# Side-chain substitutions in an antibody Fv against a plasmid stabilization protein

The site on this Bacteroidota plasmid stabilization protein poses a problem of mixed chemistry. Aliphatic and aromatic side chains from helices and strands lie among acids, amides and histidines, so a binder has to cover nonpolar surface without leaving buried polar groups unpaired. Every structure and binding effect described here is computed, not measured.

Target sequence: MEKIIIYLPEVRIYFNDLMDVLFKQEYFGFMDSAEEYVLKIKSFIEENIATFPAKNTPVELQQYGEKYLTYKANEHTSWYIFFSQIEQNYFIKFITNNHTSLAAKLNIDY

Starting Fv: VH: QVQLVQSGGGLVQPGGSLRVSCAASGFDLEYSWMDWVRQAPGKGFEWVGRSRNKYNNYTTEYAASVRGRFTISRHTSEDLLYLELNTVKTEDTAVYFCARVRVFPLLPVFLELGLDIWGQGTMVTVSS VL: DIQMTQSPSSVSASVGDRVIITCRASQGIDYFLAWYQQKPGRAPRLLIYDASTLQSGVPSRFSGRGSGTEFTLTINSLQPEDFATYYCQQAYSTPFTFGGGTKVEIK

Backbone model:
Amino acid sequence: MEKIIIYLPEVRIYFNDLMDVLFKQEYFGFMDSAEEYVLKIKSFIEENIATFPAKNTPVELQQYGEKYLTYKANEHTSWYIFFSQIEQNYFIKFITNNHTSLAAKLNIDY
Amino acid sequence: QVQLVQSGGGLVQPGGSLRVSCAASGFDLEYSWMDWVRQAPGKGFEWVGRSRNKYNNYTTEYAASVRGRFTISRHTSEDLLYLELNTVKTEDTAVYFCARVRVFPLLPVFLELGLDIWGQGTMVTVSS
Amino acid sequence: DIQMTQSPSSVSASVGDRVIITCRASQGIDYFLAWYQQKPGRAPRLLIYDASTLQSGVPSRFSGRGSGTEFTLTINSLQPEDFATYYCQQAYSTPFTFGGGTKVEIK
């Protein structure tokens, strides 16, 4: 059975907002660069969500799903992708990064 | 061509006022964080203040040495940034640079990466 | 305020030499450090941000290292166009203070 990845509305909106701000900060002509950045996050999820050992979401964050993936975008930036799984269906419910105050709660995982 | 072109400055007496202007071209000032940085003759740099972008409601911040005396403002429709120097002192004598702060949006936060575009500098001399 | 101390204050070197400039912070600033090059009568040029990330268009002979309180800028094969004054700046907290500068002179 092929896996199915479903980005919840909040995550889709977040990616669109991120692309828009990345484009406007990069000053014309290269919307492709902003799209490529977001595409790399999505590609990581699609390539790895079924095979990588995801970490258990801390109890304080369980509203966002039971597990999360870590995508290291560069030396200083990591993305945390929270999801729930039902059979072969992966529901991407929330995304944040290591520069947010929410990410501090992930430092207590086992 | 992305650039910052400055104007204004000159000689001013202690306690006086003047305005330095910074015109942006090749990018949209509305979406940029902007800094003012000064360099006294033969010396290093001192950060003066910051104006953030529309996503940050154009909030400003100032070094303690100038807070209450200097004001950063924008004329966004004209891509102009201003530094108004009031109640100036002799220690304010410097070349004043406007500079774009390169930021990376990691929403809701913005990461500062450095001052990637600089104006040519404007000399302000505070002397009797 | 976070004090930034650069060393040496000046260095004389020949073309092809390796030049190392050190910047020390009075408290931990993680990796939030930038390096600038300034030639006489000109505005500074951003070389490196985040301690080690090379700005676009900057030659690969420039590199940066460090985290916490101690940082270095390295010029691996000094070229005639590299004679300038170099400054670090912390980007950790306001006021965003600069180092005192290091003047690099070609012998």

Binder residues are marked HC (heavy chain) or LC (light chain), target residues are unmarked, and numbering is sequential along each chain. In the starting model, CDR-H3 supplies most of the interface, reaching from the helix bearing Y14, V21 and L22 to the strand residues T77, W79 and N97. The light chain meets H76. Each mutant is made from the current lead, initially the starting Fv, and compared with it.

## 1. HC N53→H/V103→T/F110→H

HC N53→H/V103→T/F110→H is predicted to be severely damaging. In the current lead, HC V103 rests on Q25 and HC F110 on V21, while HC N53 in CDR-H2 only grazes Q25. The mutant cannot be placed reliably on the target. Making both CDR-H3 side chains more polar plausibly spoils their fit to the helix, although the individual effects cannot be separated.

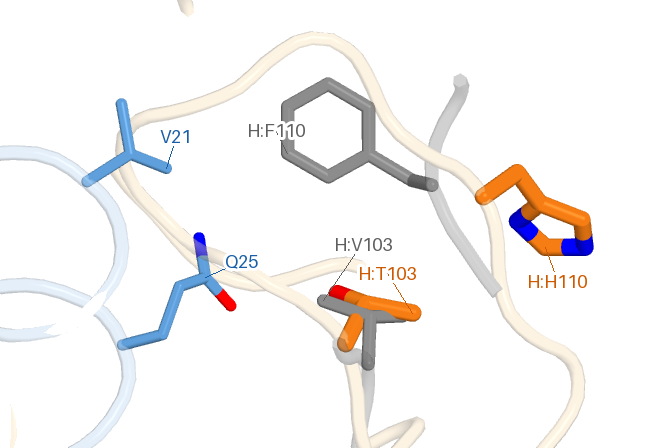
HC F110→H/V103→T is overlaid on the earlier pose near V21 and Q25, with old side chains gray, new ones orange and target residues blue. The close-ups each come from a single predicted structure, whose polar contacts are dashed; only those that persist from model to model count as bonds in the text.

## 2. LC Y31→R

LC Y31→R scores far below the current lead. The CDR-L1 tyrosine lies against H76, whereas the arginine mutant has no dependable bound structure. Because the substitution stands alone, it suggests that this histidine is better served by an aromatic neighbour than by a flexible cation.

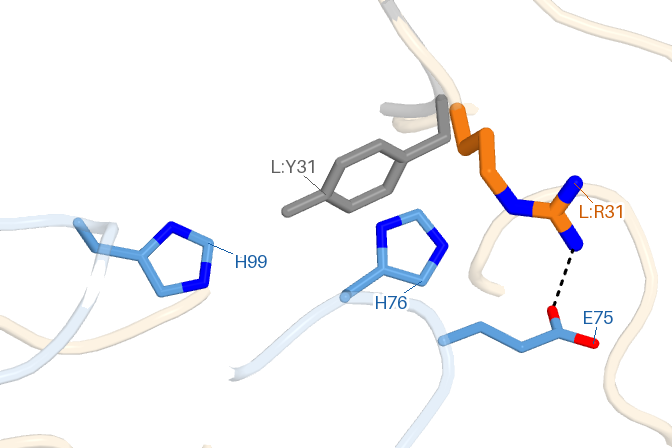
LC Y31→R is shown with E75, H76 and H99.

## 3. HC F27→L/L106→N/LC D50→V

With HC F27→L/L106→N/LC D50→V, the Fv is much less likely to bind, by the model. HC L106 originally sits among T77, W79, N97 and H99, its backbone hydrogen-bonded to N97. LC D50 touches H76, and HC F27 has no persistent partner. No trustworthy complex emerges for the mutant. A polar amide in place of the leucine beside W79 is a likely, though unisolated, cause.

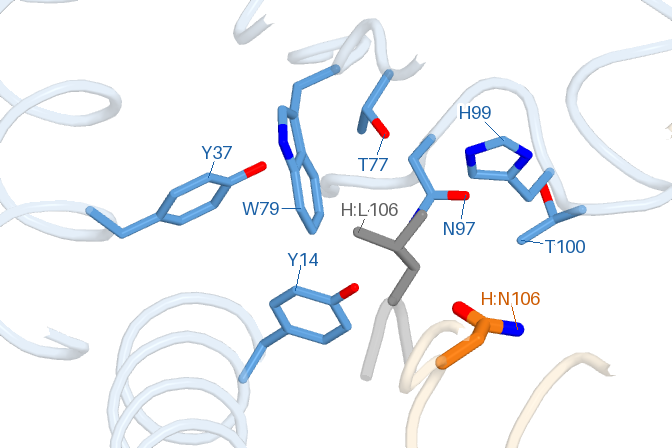
HC L106→N appears among T77, W79, N97 and H99.

## 4. HC R102→K/L111→R/LC Y31→N

HC R102→K/L111→R/LC Y31→N comes out far behind in the prediction. Its binding geometry is unresolved. The substitutions replace a leucine on H99 with a cation and remove the ring that meets H76, while HC R102 has no steady contact to lose. Either change beside the histidines could be responsible.

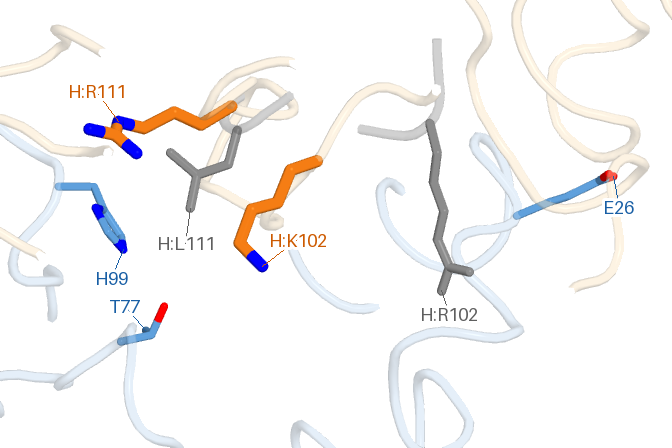
HC L111→R/R102→K is drawn with E26, T77 and H99.

## 5. LC F32→L/D50→Q

LC F32→L/D50→Q is predicted to be advantageous and becomes the current lead. In CDR-L2, LC Q50 lies against H76 as the aspartate did, and LC position 32 makes no lasting target contact in either form. A longer, neutral amide may suit the histidine better, but the unchanged contacts do not explain the gain or assign it to either substitution.

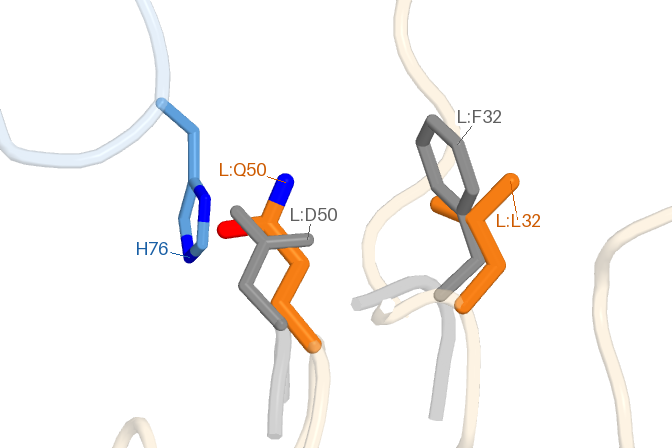
LC D50→Q/F32→L is shown with H76.

## 6. HC L106→Y

With HC L106→Y, the modelled interaction gets stronger, and the substitution is carried forward. The tyrosine keeps the leucine's contacts with T77, W79 and H99 and adds a hydrogen bond to T77. It rests against N97, although the backbone hydrogen bond to that residue lapses. Elsewhere, HC R102 now hydrogen-bonds to the backbone of E26 and Y27 and HC L113 reaches Y27, while HC L107 leaves L18 and V21. A ring tipped with a hydroxyl appears to match this partly aromatic, partly polar patch.

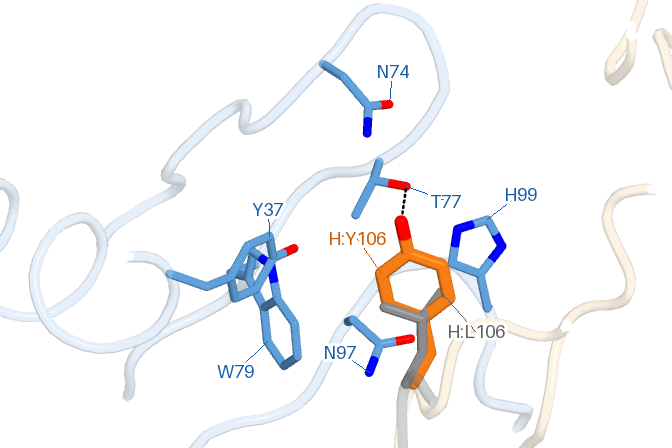
HC L106→Y is surrounded by Y37, T77, W79, N97 and H99.

## 7. HC Y31→S/F104→L

HC Y31→S/F104→L scores far below the current lead. Before substitution, HC Y31 in CDR-H1 covers K24 and Q25, and HC F104 fits against L22, Y27 and Y37. Afterwards the model finds no convincing placement. Both replacements trade a ring for a smaller side chain, so lost surface coverage is a reasonable inference.

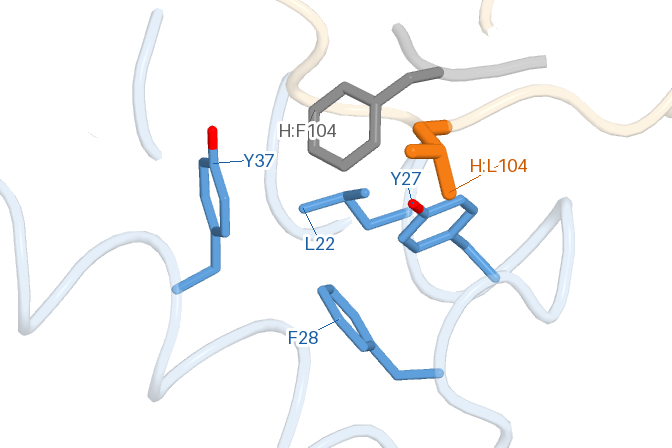
HC F104→L is overlaid on the earlier pose beside L22, Y27, F28 and Y37.

## 8. HC Y106→H/LC Y31→H

The prediction puts HC Y106→H/LC Y31→H far behind. The tyrosines it removes engage T77, W79, N97 and H99 from the heavy chain and H76 from the light chain, and no new contacts can be assigned with confidence. Histidine is aromatic but shorter and more polar, so it may miss the T77 hydrogen bond or cover H76 poorly.

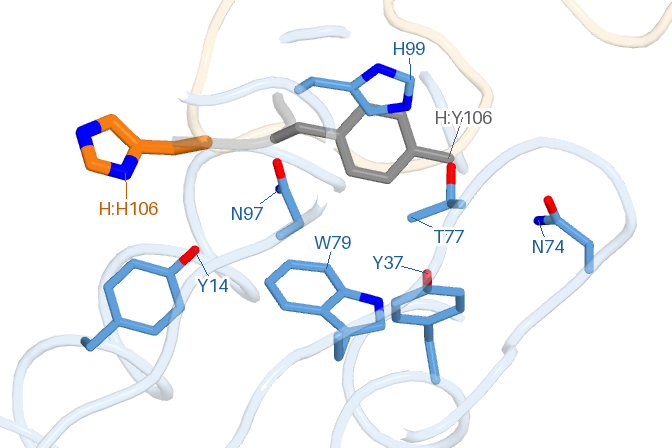
HC Y106→H is shown with T77, W79, N97 and H99.

## 9. HC Y31→F/Y55→N/F104→L

By the model, HC Y31→F/Y55→N/F104→L is much less likely to bind. It removes a hydroxyl from the residue on K24 and Q25, the CDR-H2 ring on V21, and the ring against L22, Y27 and Y37. The resulting orientation is uncertain. HC F104→L is shared with mutant 7, which casts suspicion on it without isolating it.

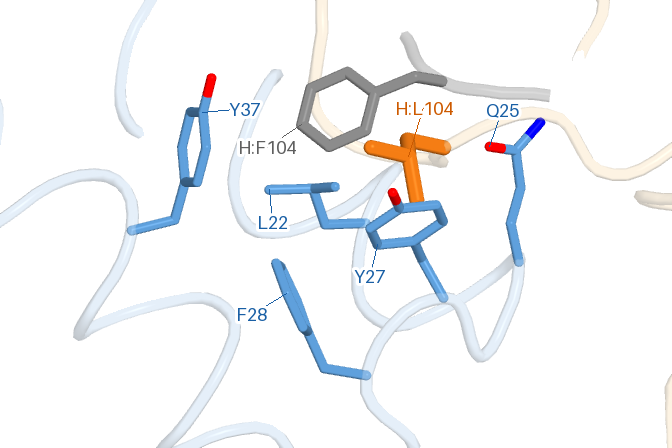
HC F104→L is superimposed on the earlier pose near L22, Q25, Y27 and Y37.

## 10. HC R102→E/L107→E

HC R102→E/L107→E is predicted to be highly damaging. In the current lead, HC R102 hydrogen-bonds to the backbone of E26 and Y27, and HC L107 lies on Y14 and D17 with a backbone bond to Y14. The mutant yields no credible complex. Glutamate cannot donate arginine's side-chain hydrogen bonds, and the new carboxylates may be repelled by E26 and D17.

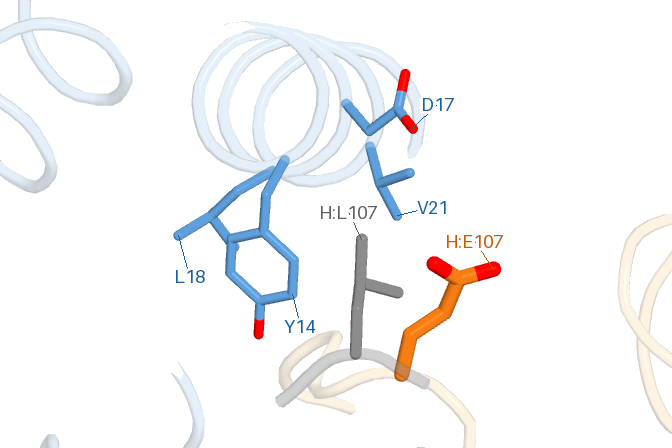
HC L107→E is laid onto the earlier pose with Y14, D17, L18 and V21.

## 11. HC F110→L

HC F110→L makes the modelled interaction much weaker. The phenylalanine spans V21 and Q25, whereas the leucine only brushes Q25. HC R102 also loses its hydrogen bonds to the backbone of E26 and Y27. A new backbone bond from HC D28 to E26 and renewed contact between HC L107 and L18 do not compensate. Hydrophobicity alone seems insufficient here, and the ring's breadth probably matters.

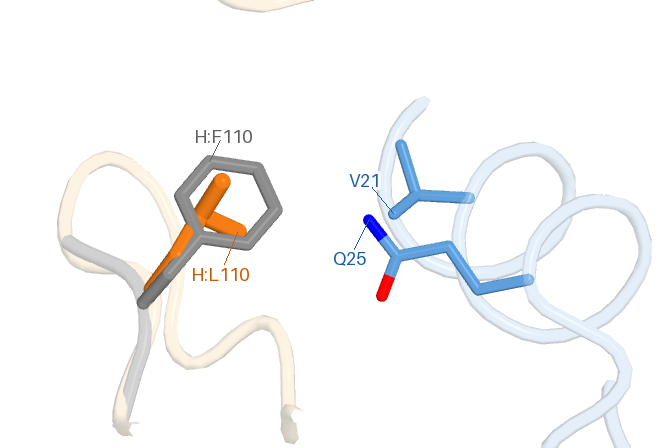
HC F110→L is shown beside V21 and Q25.

## 12. HC Y106→L/L107→P/L111→E

HC Y106→L/L107→P/L111→E scores far below the current lead. No bound arrangement is well supported. Reverting HC Y106 forfeits the hydrogen bond to T77, while proline constrains the loop and may disrupt the backbone bond from HC L107 to Y14. HC L111 has only marginal contact with H99, but the charge introduced there could also contribute.

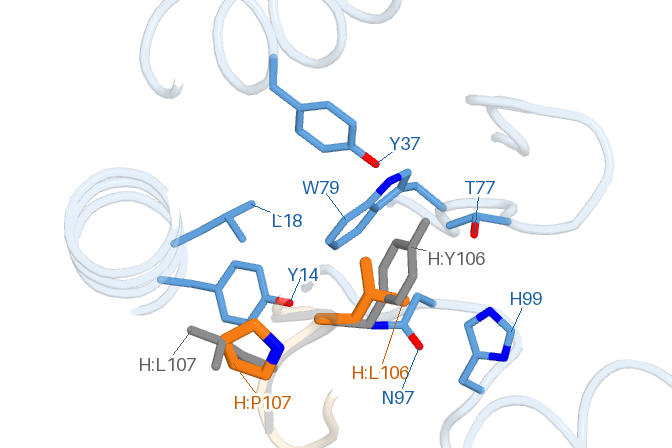
HC Y106→L/L107→P appears with Y14, L18, T77, W79 and N97.

## 13. HC N53→S/E112→A/LC A91→L

HC N53→S/E112→A/LC A91→L comes out ahead in the prediction and becomes the current lead. HC N53 only skims Q25 beforehand, and none of the new side chains steadily touches the target. The changes appear elsewhere: HC Y55 gains a hydrogen bond to D20, and both it and HC V103 meet Q25. Meanwhile HC R102 loses its bond to the E26 backbone, HC Y106 leaves W79 and HC V109 leaves H99. An indirect adjustment of the loops is possible, but the contacts offer no direct explanation.

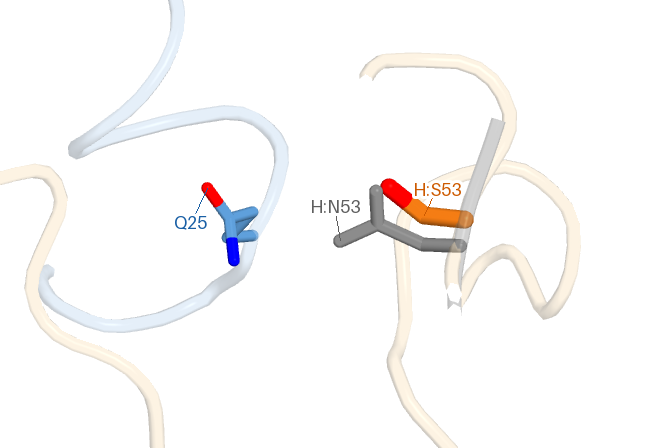
HC N53→S is drawn with Q25.

## 14. HC P105→L

HC P105→L is predicted to be strongly damaging. The proline nestles against L18, V21 and L22, whereas the leucine mutant has no reliable placement. Since leucine is also nonpolar, the loss probably reflects proline's compact shape or its restraint of the CDR-H3 backbone.

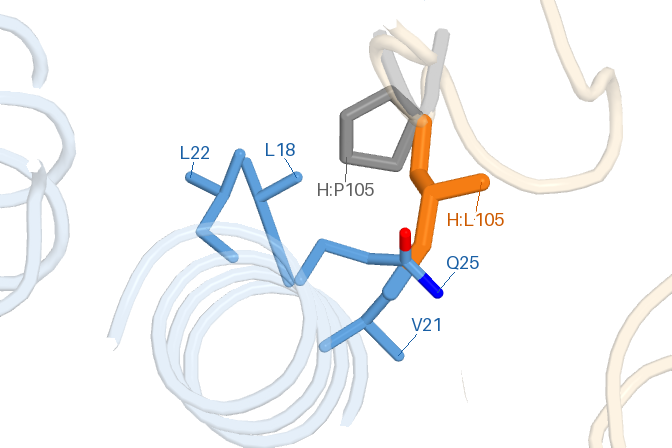
HC P105→L is shown with L18, V21, L22 and Q25.

## 15. HC Y55→F/Y106→W

With HC Y55→F/Y106→W, the modelled interaction gets far weaker. Both new rings touch more of the target, HC F55 adding K24 and HC W106 adding Y37 and W79. However, the hydrogen bonds these positions made to D20, T77 and N97 disappear. Elsewhere, HC L107 gains V21 and HC V109 gains H99, while HC F27, HC F104 and HC P105 lose E26, W79 and L18, respectively. Wider contact apparently cannot replace the polar pairing, although neither substitution is tested alone.

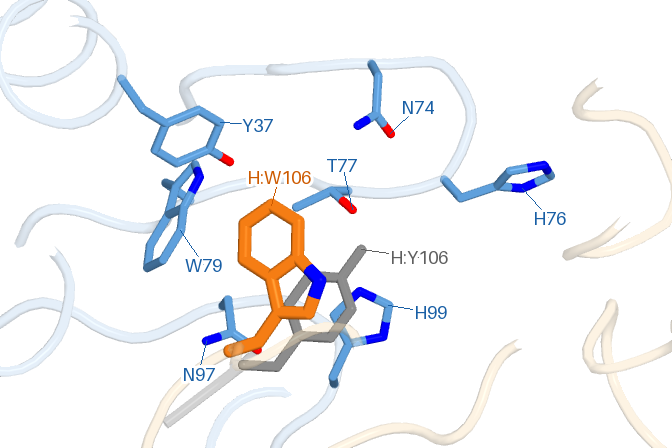
HC Y106→W appears among Y37, T77, W79, N97 and H99.

## 16. HC R100→K/F104→M/P105→R

HC R100→K/F104→M/P105→R falls far behind in the prediction. In the current lead, HC F104 and HC P105 together cover L18, V21, L22, Y27, Y37 and W79, while HC R100 scarcely reaches E26. The mutant's contacts cannot be established. A long cation on the nonpolar helix face is a probable liability, perhaps compounded by loss of the neighbouring phenyl ring.

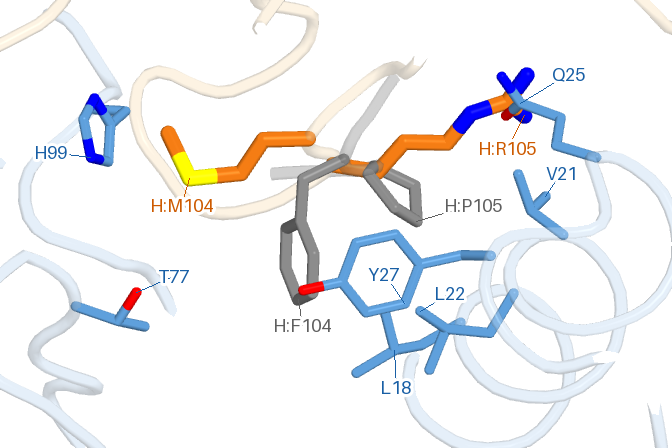
HC P105→R/F104→M is overlaid on the earlier pose near L18, V21, L22 and Y27.

## 17. HC F104→W

HC F104→W leaves the Fv much less likely to bind, by the model. Tryptophan retains L22 and Y37 but loses Y27 and W79. HC Y55 and HC V103 also leave Q25, and HC F27 leaves E26, while HC Y55 gains K24 and both HC L107 and HC F110 gain V21. The larger indole seems to shift the interface instead of filling it better.

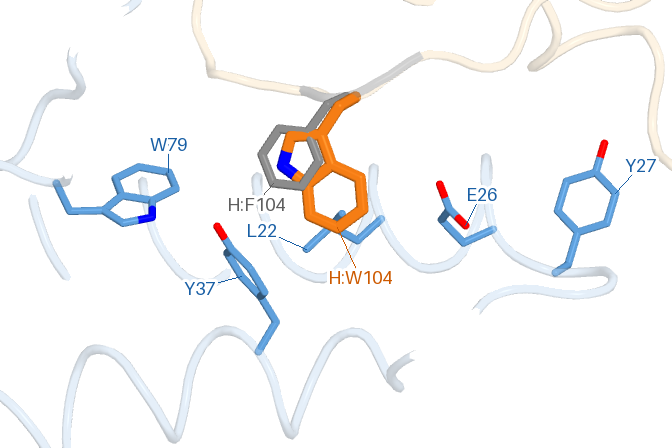
HC F104→W is shown with L22, Y27, Y37 and W79.

## Final design and target preferences

Mutant 13 is the best design overall, scoring far above the starting Fv with a confidently predicted interface. It carries HC N53→S/L106→Y/E112→A and LC F32→L/D50→Q/A91→L.

Final Fv: VH: QVQLVQSGGGLVQPGGSLRVSCAASGFDLEYSWMDWVRQAPGKGFEWVGRSRSKYNNYTTEYAASVRGRFTISRHTSEDLLYLELNTVKTEDTAVYFCARVRVFPYLPVFLALGLDIWGQGTMVTVSS VL: DIQMTQSPSSVSASVGDRVIITCRASQGIDYLLAWYQQKPGRAPRLLIYQASTLQSGVPSRFSGRGSGTEFTLTINSLQPEDFATYYCQQLYSTPFTFGGGTKVEIK

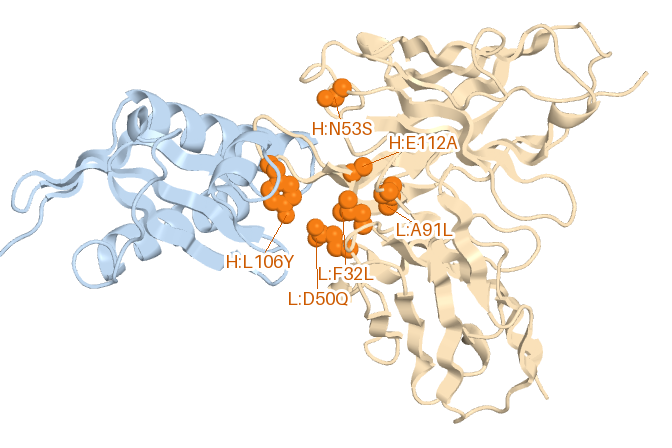
The whole final complex is shown with the target pale blue, the binder pale orange and side chains that differ from the start as orange spheres.

The predictions favor a closely fitted nonpolar core in CDR-H3. Single substitutions support phenylalanine at HC 104 against L22, Y27, Y37 and W79, proline at HC 105 against L18, V21 and L22, and phenylalanine at HC 110 beside Q25. HC L107 extends this surface over Y14, D17 and L18, with backbone hydrogen bonds to Y14 and N97.

Around that core, they favor tyrosines that combine ring contact with hydrogen bonding: HC Y106 with T77, LC Y31 with H99 and the H76 backbone, and, on less direct evidence, HC Y55 with D20. Neutral LC Q50 is compatible with H76, although its own contribution is not isolated.

The predictions disfavor enlarging HC F104, replacing HC P105 or HC F110 with leucine, and putting arginine at LC 31. The combined mutants also argue against adding charged or small polar side chains to the nonpolar core, and against giving up hydrogen bonds for broader contact.